The target was a bacterial DUF968 domain-containing protein, with the sequence: MKKKDKERFDKLKQLGCVACSKFGRYTDPVIHHIRRNTGLSLRPSHDDTIPLCPQHHNMGNQSIHLNKTRFEHMFGTEIELLKETNLKLIQLETEQQLWTEKK

The starting design was a nanobody (VHH), with the sequence: EVQLVESGGGVVQPGGSLRLSCVASRISVSSSSMAWYRQTPGNQRDWLATITIPGGIQYADSVKGRFTVSRDNAKNTVYLQMNSLRPEDTALYYCRDDARNYWGQGTLVTVSS

A model of the two together, with the target as the first chain:
Amino acid sequence: MKKKDKERFDKLKQLGCVACSKFGRYTDPVIHHIRRNTGLSLRPSHDDTIPLCPQHHNMGNQSIHLNKTRFEHMFGTEIELLKETNLKLIQLETEQQLWTEKK
Amino acid sequence: EVQLVESGGGVVQPGGSLRLSCVASRISVSSSSMAWYRQTPGNQRDWLATITIPGGIQYADSVKGRFTVSRDNAKNTVYLQMNSLRPEDTALYYCRDDARNYWGQGTLVTVSS
């Protein structure tokens, strides 16, 4: 696993579950690899990742693995959530840079 | 630069209703999860309600059944309809763009007899 992928995953863990964050709560996430509808290689991209807690990932009745249709009607498609996740990462990086520059 | 402007706050009696508006600029309200929070003096901002990109809605337990969030994409506006207001609902109410962490300046709601 490349250094940049490890850095991405560490930041995703800092963000917390992208579904729980929508009601103001931090929950420890696992890394969910989304699947693009391309019919291509079985090797998933580490850039196509979103943070989901176990309840939203694979354990709850509203989890993406157990009930993808209900999950997506509530929270958004995997692509929409990836876009939101990447915006949150940009905000996190900006905040960290401002902190470093003040010191 | 995103701007969020809340309006519709005011003074109402207990049991009354208000509708708050949050007008966004430079983003579409349908391109991010949009949320309402409120804050009383000396306390952290409390999450109240969220409307997600596909229109999924969640509420804090303290406001379920009394508050309704909605959006009008044509007006680029998110609404909070507040019914059956109580003195405990007195607060400064904020609109938030979740993904970009932008906040409005807030609109004051006072529930007093």
């Amino acid at each position: 696993m490349k250094k940049k992928d490890k850095e991405r995953f560490d930041k995703l863990k800092q963000l917390g579950c992208v579904a729980c964050s929508k009601f103001g709560r931090y929950t420890d996430p696992v890394i969910h690899h989304i699947r693009r509808n391309t019919g291509l290689s079985l090797r998933p991209s580490h850039d196509d990742t979103i943070p989901l807690c176990p309840q939203h990932h694979n354990m709850g009745n509203q989890s993406i693995h157990l009930n993808k249709t209900r999950f997506e009607h509530m929270f958004g498609t995997e692509i929409e959530l990836l876009k939101e996740t990447n915006l949150k990462l940009i905000q996190l990086e900006t905040e960290q840079q401002l902190w470093t520059e003040k010191k | 630069e995103v701007q969020l402007v809340e309006s519709g706050g005011g003074v109402v009696q207990p049991g009354g209703s208000l509708r708050l508006s949050c007008v966004a600029s430079r983003i579409s309200v349908s391109s991010s999860s949009m949320a309402w929070y409120r804050q009383t003096p000396g306390n952290q901002r409390d999450w109240l309600a969220t409307i997600t990109i596909p229109g999924g809605i969640q509420y804090a337990d303290s406001v379920k059944g009394r508050f309704t969030v909605s959006r009008d994409n044509a007006k680029n506006t998110v609404y909070l309809q507040m019914n059956s207001l109580r003195p405990e609902d007195t607060a400064l109410y904020y609109c938030r763009d979740d993904a970009r962490n932008y906040w409005g300046q807030g609109t004051l709601v006072t529930v007093s007899s």

Residues are numbered sequentially along each chain, not by an antibody scheme. The site was largely helical. At its centre, the target's K22 met the nanobody's S33, W47 and T50. To one side, CDR2 covered a partly hydrophobic patch formed by the target's F23, M74 and F75; to the other, CDR3 lay against the helix carrying E84, L87 and K88. All structures and effects on binding described here were computed, not measured, and are best read as informed estimates.

The first mutant combined I to F at position 57 (CDR2) with A to V at position 99 (CDR3), and its predicted binding was much lower. I57 had only grazed the target's M74, while A99 had rested against its E84 and L87. Both replacements added bulk, but the mutant could not be placed reliably, and neither could be singled out.

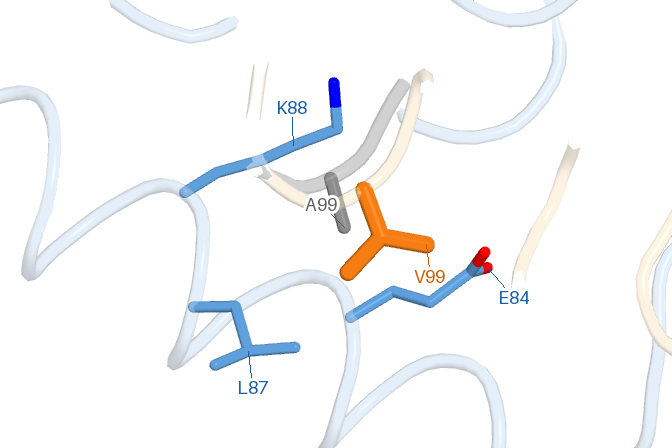
A to V at position 99, overlaid on the earlier pose near the target's E84, L87 and K88, with the old side chain gray, the new one orange and target residues blue. Throughout, dashed lines are the polar contacts of just the one model drawn; the text follows the consensus of the predictions, so the two can differ.

With S to E at position 32, in CDR1, predicted affinity was reduced. The serine had made only slight contact with the target's E84. The glutamate formed a salt bridge with the target's K83, but the neighbouring S33 lost its backbone hydrogen bond to E84. The new charge pair apparently did not make up for that loss.

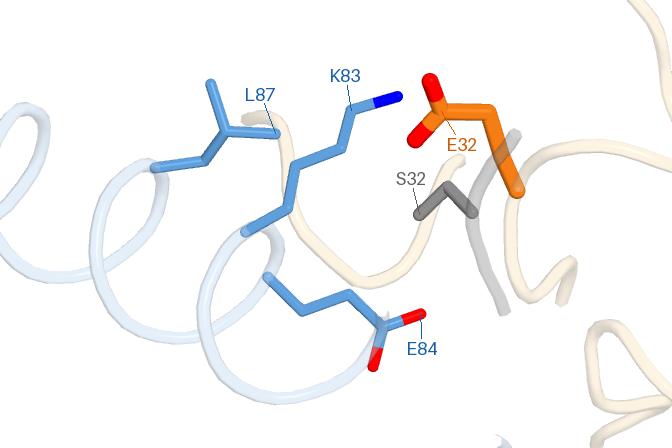
S to E at position 32, with the target's K83, E84 and L87.

Within CDR2, T to I at position 52 together with G to F at position 56 was predicted to be far worse. T52 had hydrogen-bonded to the backbone of the target's M74 and leaned on F75, whereas G56 had just brushed H73 and M74. No dependable complex emerged. Losing the threonine hydroxyl or forcing a ring into the glycine's place could each have been responsible.

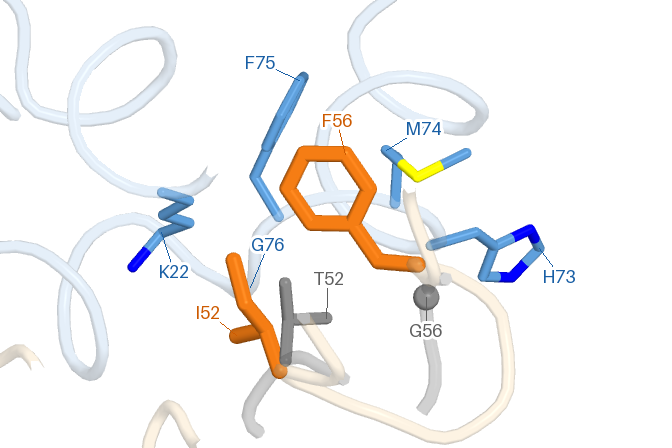
T to I at position 52 and G to F at position 56, overlaid on the earlier pose near the target's H73, M74 and F75.

For P to N at position 54 with G to A at position 56, also in CDR2, the computed verdict was again far worse. P54 had sat against the target's H73, F75 and G76, and the mutant had no well-defined binding mode. Proline restricts the backbone and glycine permits unusual turns, so replacing both may have reshaped the loop.

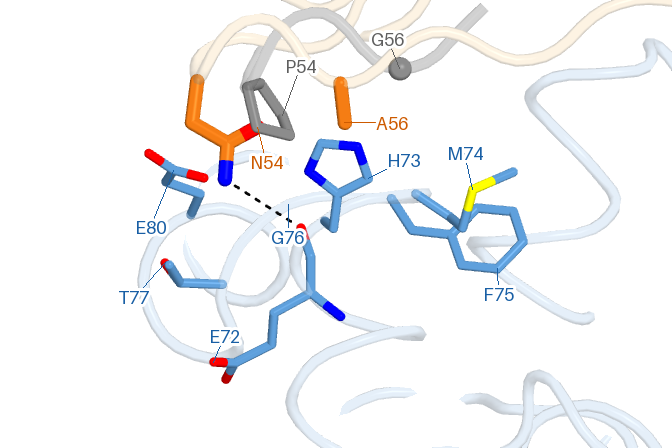
P to N at position 54 and G to A at position 56, with the target's H73, M74, F75 and G76.

For Q to W at position 58, in CDR2, predicted binding was higher. The glutamine had lain against the target's F23 and M74; the tryptophan kept both and also reached F75. A nonpolar ring probably suited this hydrophobic patch better than a polar amide. This mutant became the running best, and W58 was carried forward.

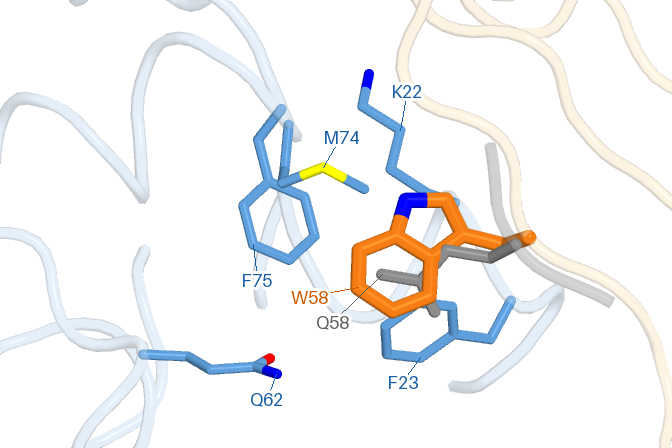
Q to W at position 58, with the target's F23, M74 and F75.

After S to N at position 33, in CDR1, predicted affinity fell sharply. S33 had hydrogen-bonded to the target's K22 and E84, holding the latter through its backbone as well. Asparagine can also form hydrogen bonds, yet the mutant found no convincing pose, suggesting that the serine's small size and geometry mattered as well as its polarity.

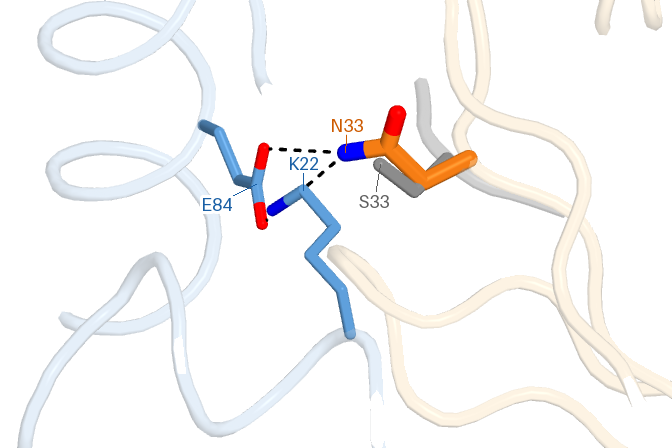
S to N at position 33, with the target's K22 and E84.

The CDR2 pairing of T to V at position 50 and W to H at position 58 was, by prediction, much worse. Valine resembles threonine in shape but lacks the hydroxyl to bond with the backbone of the target's K22, as T50 had done. Histidine offered the target's F23, M74 and F75 a smaller, more polar ring. The placement was too uncertain to reveal which mattered more.

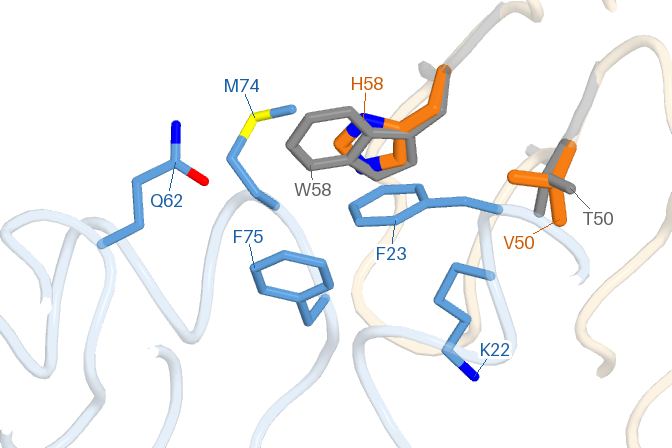
T to V at position 50 and W to H at position 58, overlaid on the earlier pose near the target's K22, F23, M74 and F75.

In CDR3, D to V at position 98 with A to V at position 99 was judged far worse in the calculation. D98 had formed a salt bridge with the target's K88 while lying close to the like-charged E84, and A99 had touched E84 and L87. No reliable pose remained. Any relief from repulsion was seemingly outweighed by the lost salt bridge, the extra bulk, or both.

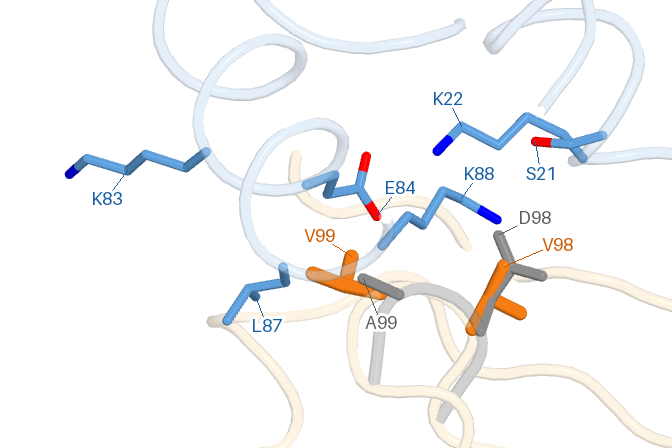
D to V at position 98 and A to V at position 99, overlaid on the earlier pose near the target's E84, L87 and K88.

For I to M at position 53 (CDR2) with A to V at position 99, modelled binding was lower. I53 had contacted the target's E80 and E84, but methionine retained only E80. V99 kept the alanine's contacts with E84 and L87, showing that valine could be accommodated there. However, the nanobody's S33 lost its hydrogen bonds to K22 and E84, a plausible cost that could not be traced to either mutation alone.

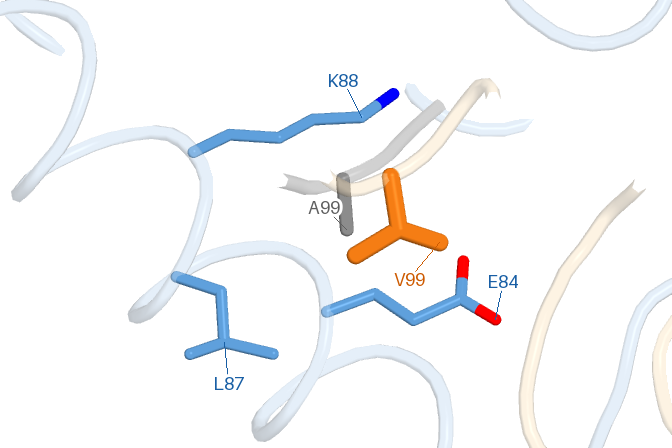
A to V at position 99, with the target's E84, L87 and K88.

Expected affinity after T to W at position 50 was greatly reduced. The threonine had fitted against the target's K22 and bonded to its backbone, and without it the complex could not be modelled with confidence. Tryptophan was probably too large, although the earlier valine-containing mutant left open that losing the hydroxyl was enough.

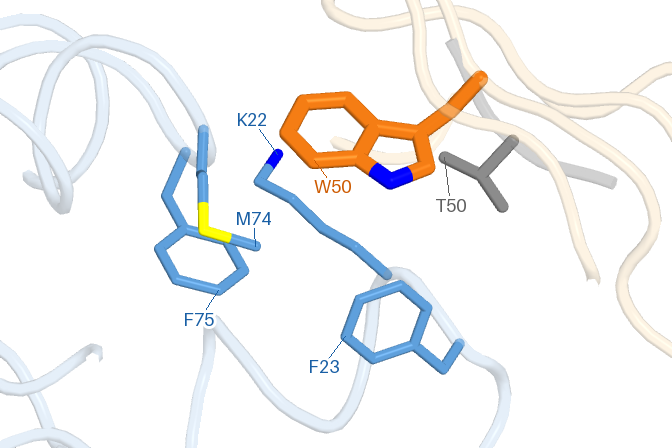
T to W at position 50, with the target's K22, F23, M74 and F75.

Combining W to I at position 58 with R to L at position 100 (CDR3) gave a design predicted to be better. I58 kept the target's F23 and M74, gave up F75 and gained K22, so the patch did not appear to require an aromatic ring. R100 had rested on the target's L87, whereas L100 only skimmed Q91. Elsewhere, the nanobody's D98 gained a hydrogen bond to S21 and a salt bridge with K22, and its N101 gained a hydrogen bond to E95. These indirect gains may explain the improvement, though neither mutation was tested alone. Both were carried forward in the new running best.

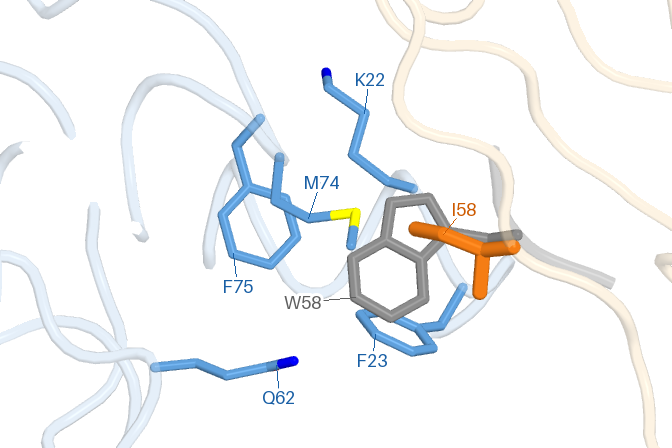
W to I at position 58, with the target's K22, F23, M74 and F75.

For S to V at position 33, predicted binding was much lower. Valine still touched the target's K22 but lost the serine's hydrogen bonds to E84. The nanobody's D98 also lost its bonds to S21 and K22, and A99 left E84; a new contact between L100 and the target's L87 did not compensate. Together with the asparagine result, this suggested that S33 helped to seat CDR3 as well.

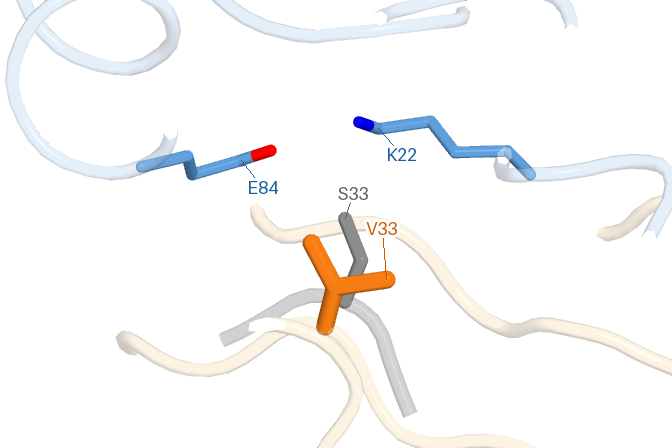
S to V at position 33, with the target's K22 and E84.

Predicted affinity dropped steeply after S to Y at position 33 with T to R at position 52. S33 had bonded to the target's E84 and T52 to the backbone of its M74, and both had touched K22. The mutant yielded no trustworthy pose. Both replacements probably crowded the site, and arginine would have brought a positive charge near the lysine.

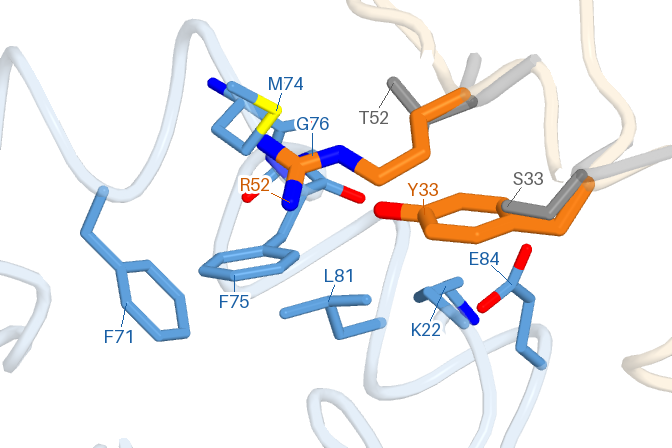
S to Y at position 33 and T to R at position 52, overlaid on the earlier pose near the target's K22, M74, F75 and E84.

In short, S to N at position 33 with D to S at position 98 was computed to be far worse. The mutant, which could not be positioned reliably, lacked both the serine that held the target's E84 and the carboxylate that paired with its K22 and K88. Because N33 alone had been similarly damaging in an earlier background, the result said little about position 98.

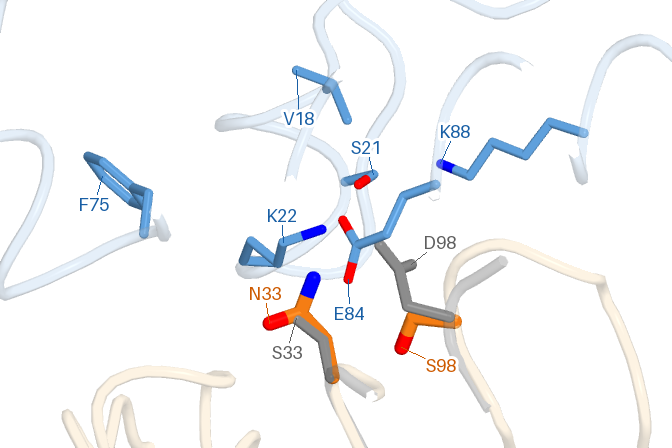
S to N at position 33 and D to S at position 98, overlaid on the earlier pose near the target's S21, K22, E84 and K88.

For N to Y at position 101, in CDR3, the predicted verdict was worse. The asparagine had hydrogen-bonded to the target's E95, whereas the tyrosine lay against K88 instead. On this charged stretch of helix, a well-placed polar bond appeared to be worth more than contact from a larger ring.

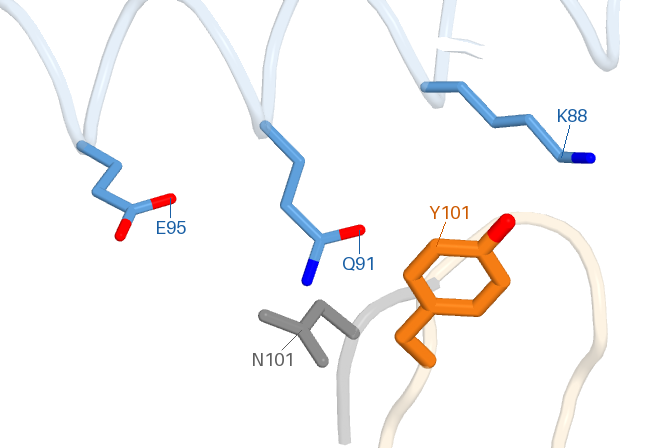
N to Y at position 101, with the target's K88, Q91 and E95.

With I to K at position 53 and P to Y at position 54, predicted binding was far lower. I53 had lain against the target's E80 and E84, and P54 against H73, F75 and G76. Although lysine might have complemented the glutamates, no credible complex was obtained. As in the other mutant lacking P54, a second mutation prevented a clear attribution.

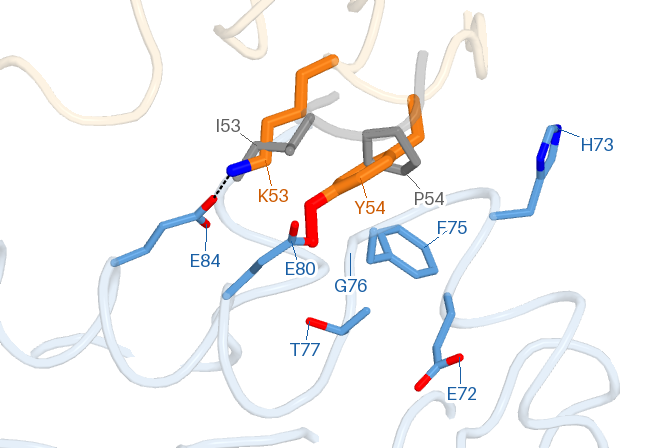
I to K at position 53 and P to Y at position 54, with the target's H73, F75, G76, E80 and E84.

The best design overall differed from the start by Q to I at position 58 and R to L at position 100. It was predicted to be far better than the starting design, with a confidently modelled interface, and had the sequence: EVQLVESGGGVVQPGGSLRLSCVASRISVSSSSMAWYRQTPGNQRDWLATITIPGGIIYADSVKGRFTVSRDNAKNTVYLQMNSLRPEDTALYYCRDDALNYWGQGTLVTVSS

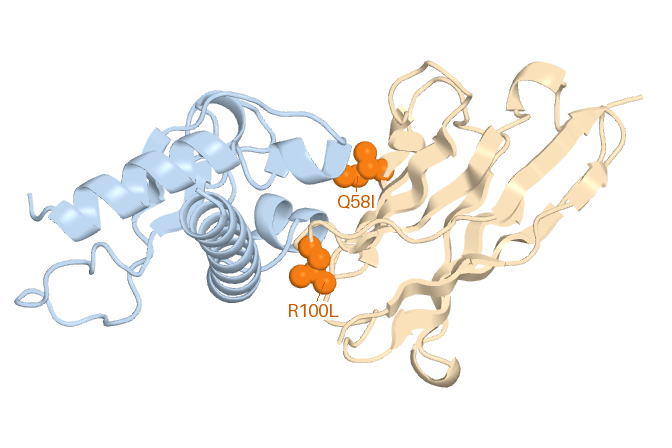
The whole final complex, with the target pale blue, the nanobody pale orange and the side chains that differ from the start as orange spheres.

Taken together, the predictions favored small hydroxyl-bearing residues at the centre of the interface: the nanobody's S33 against the target's K22 and E84, T50 at the backbone of K22, and T52 at the backbone of M74. The evidence was strongest for S33, where both polar and nonpolar replacements fared badly on their own. At position 58, the predictions favored a hydrophobic side chain, aromatic or aliphatic, over the target's F23 and M74. In CDR3, the best design offered an acidic D98 to the target's K22 and K88, a small A99 to E84 and L87, and a polar N101 to E95; leucine at position 100 accompanied these contacts but made little of its own.

The unchanged W47, over the target's K22, F23 and G24, completed the interface along with I53 and P54. Keeping these and G56 appeared prudent, although W47 was never varied and the others were changed only in combination. The predictions argued against adding bulk around the target's K22, removing the central hydroxyls, or trading an established hydrogen bond for a new contact at the edge of the site.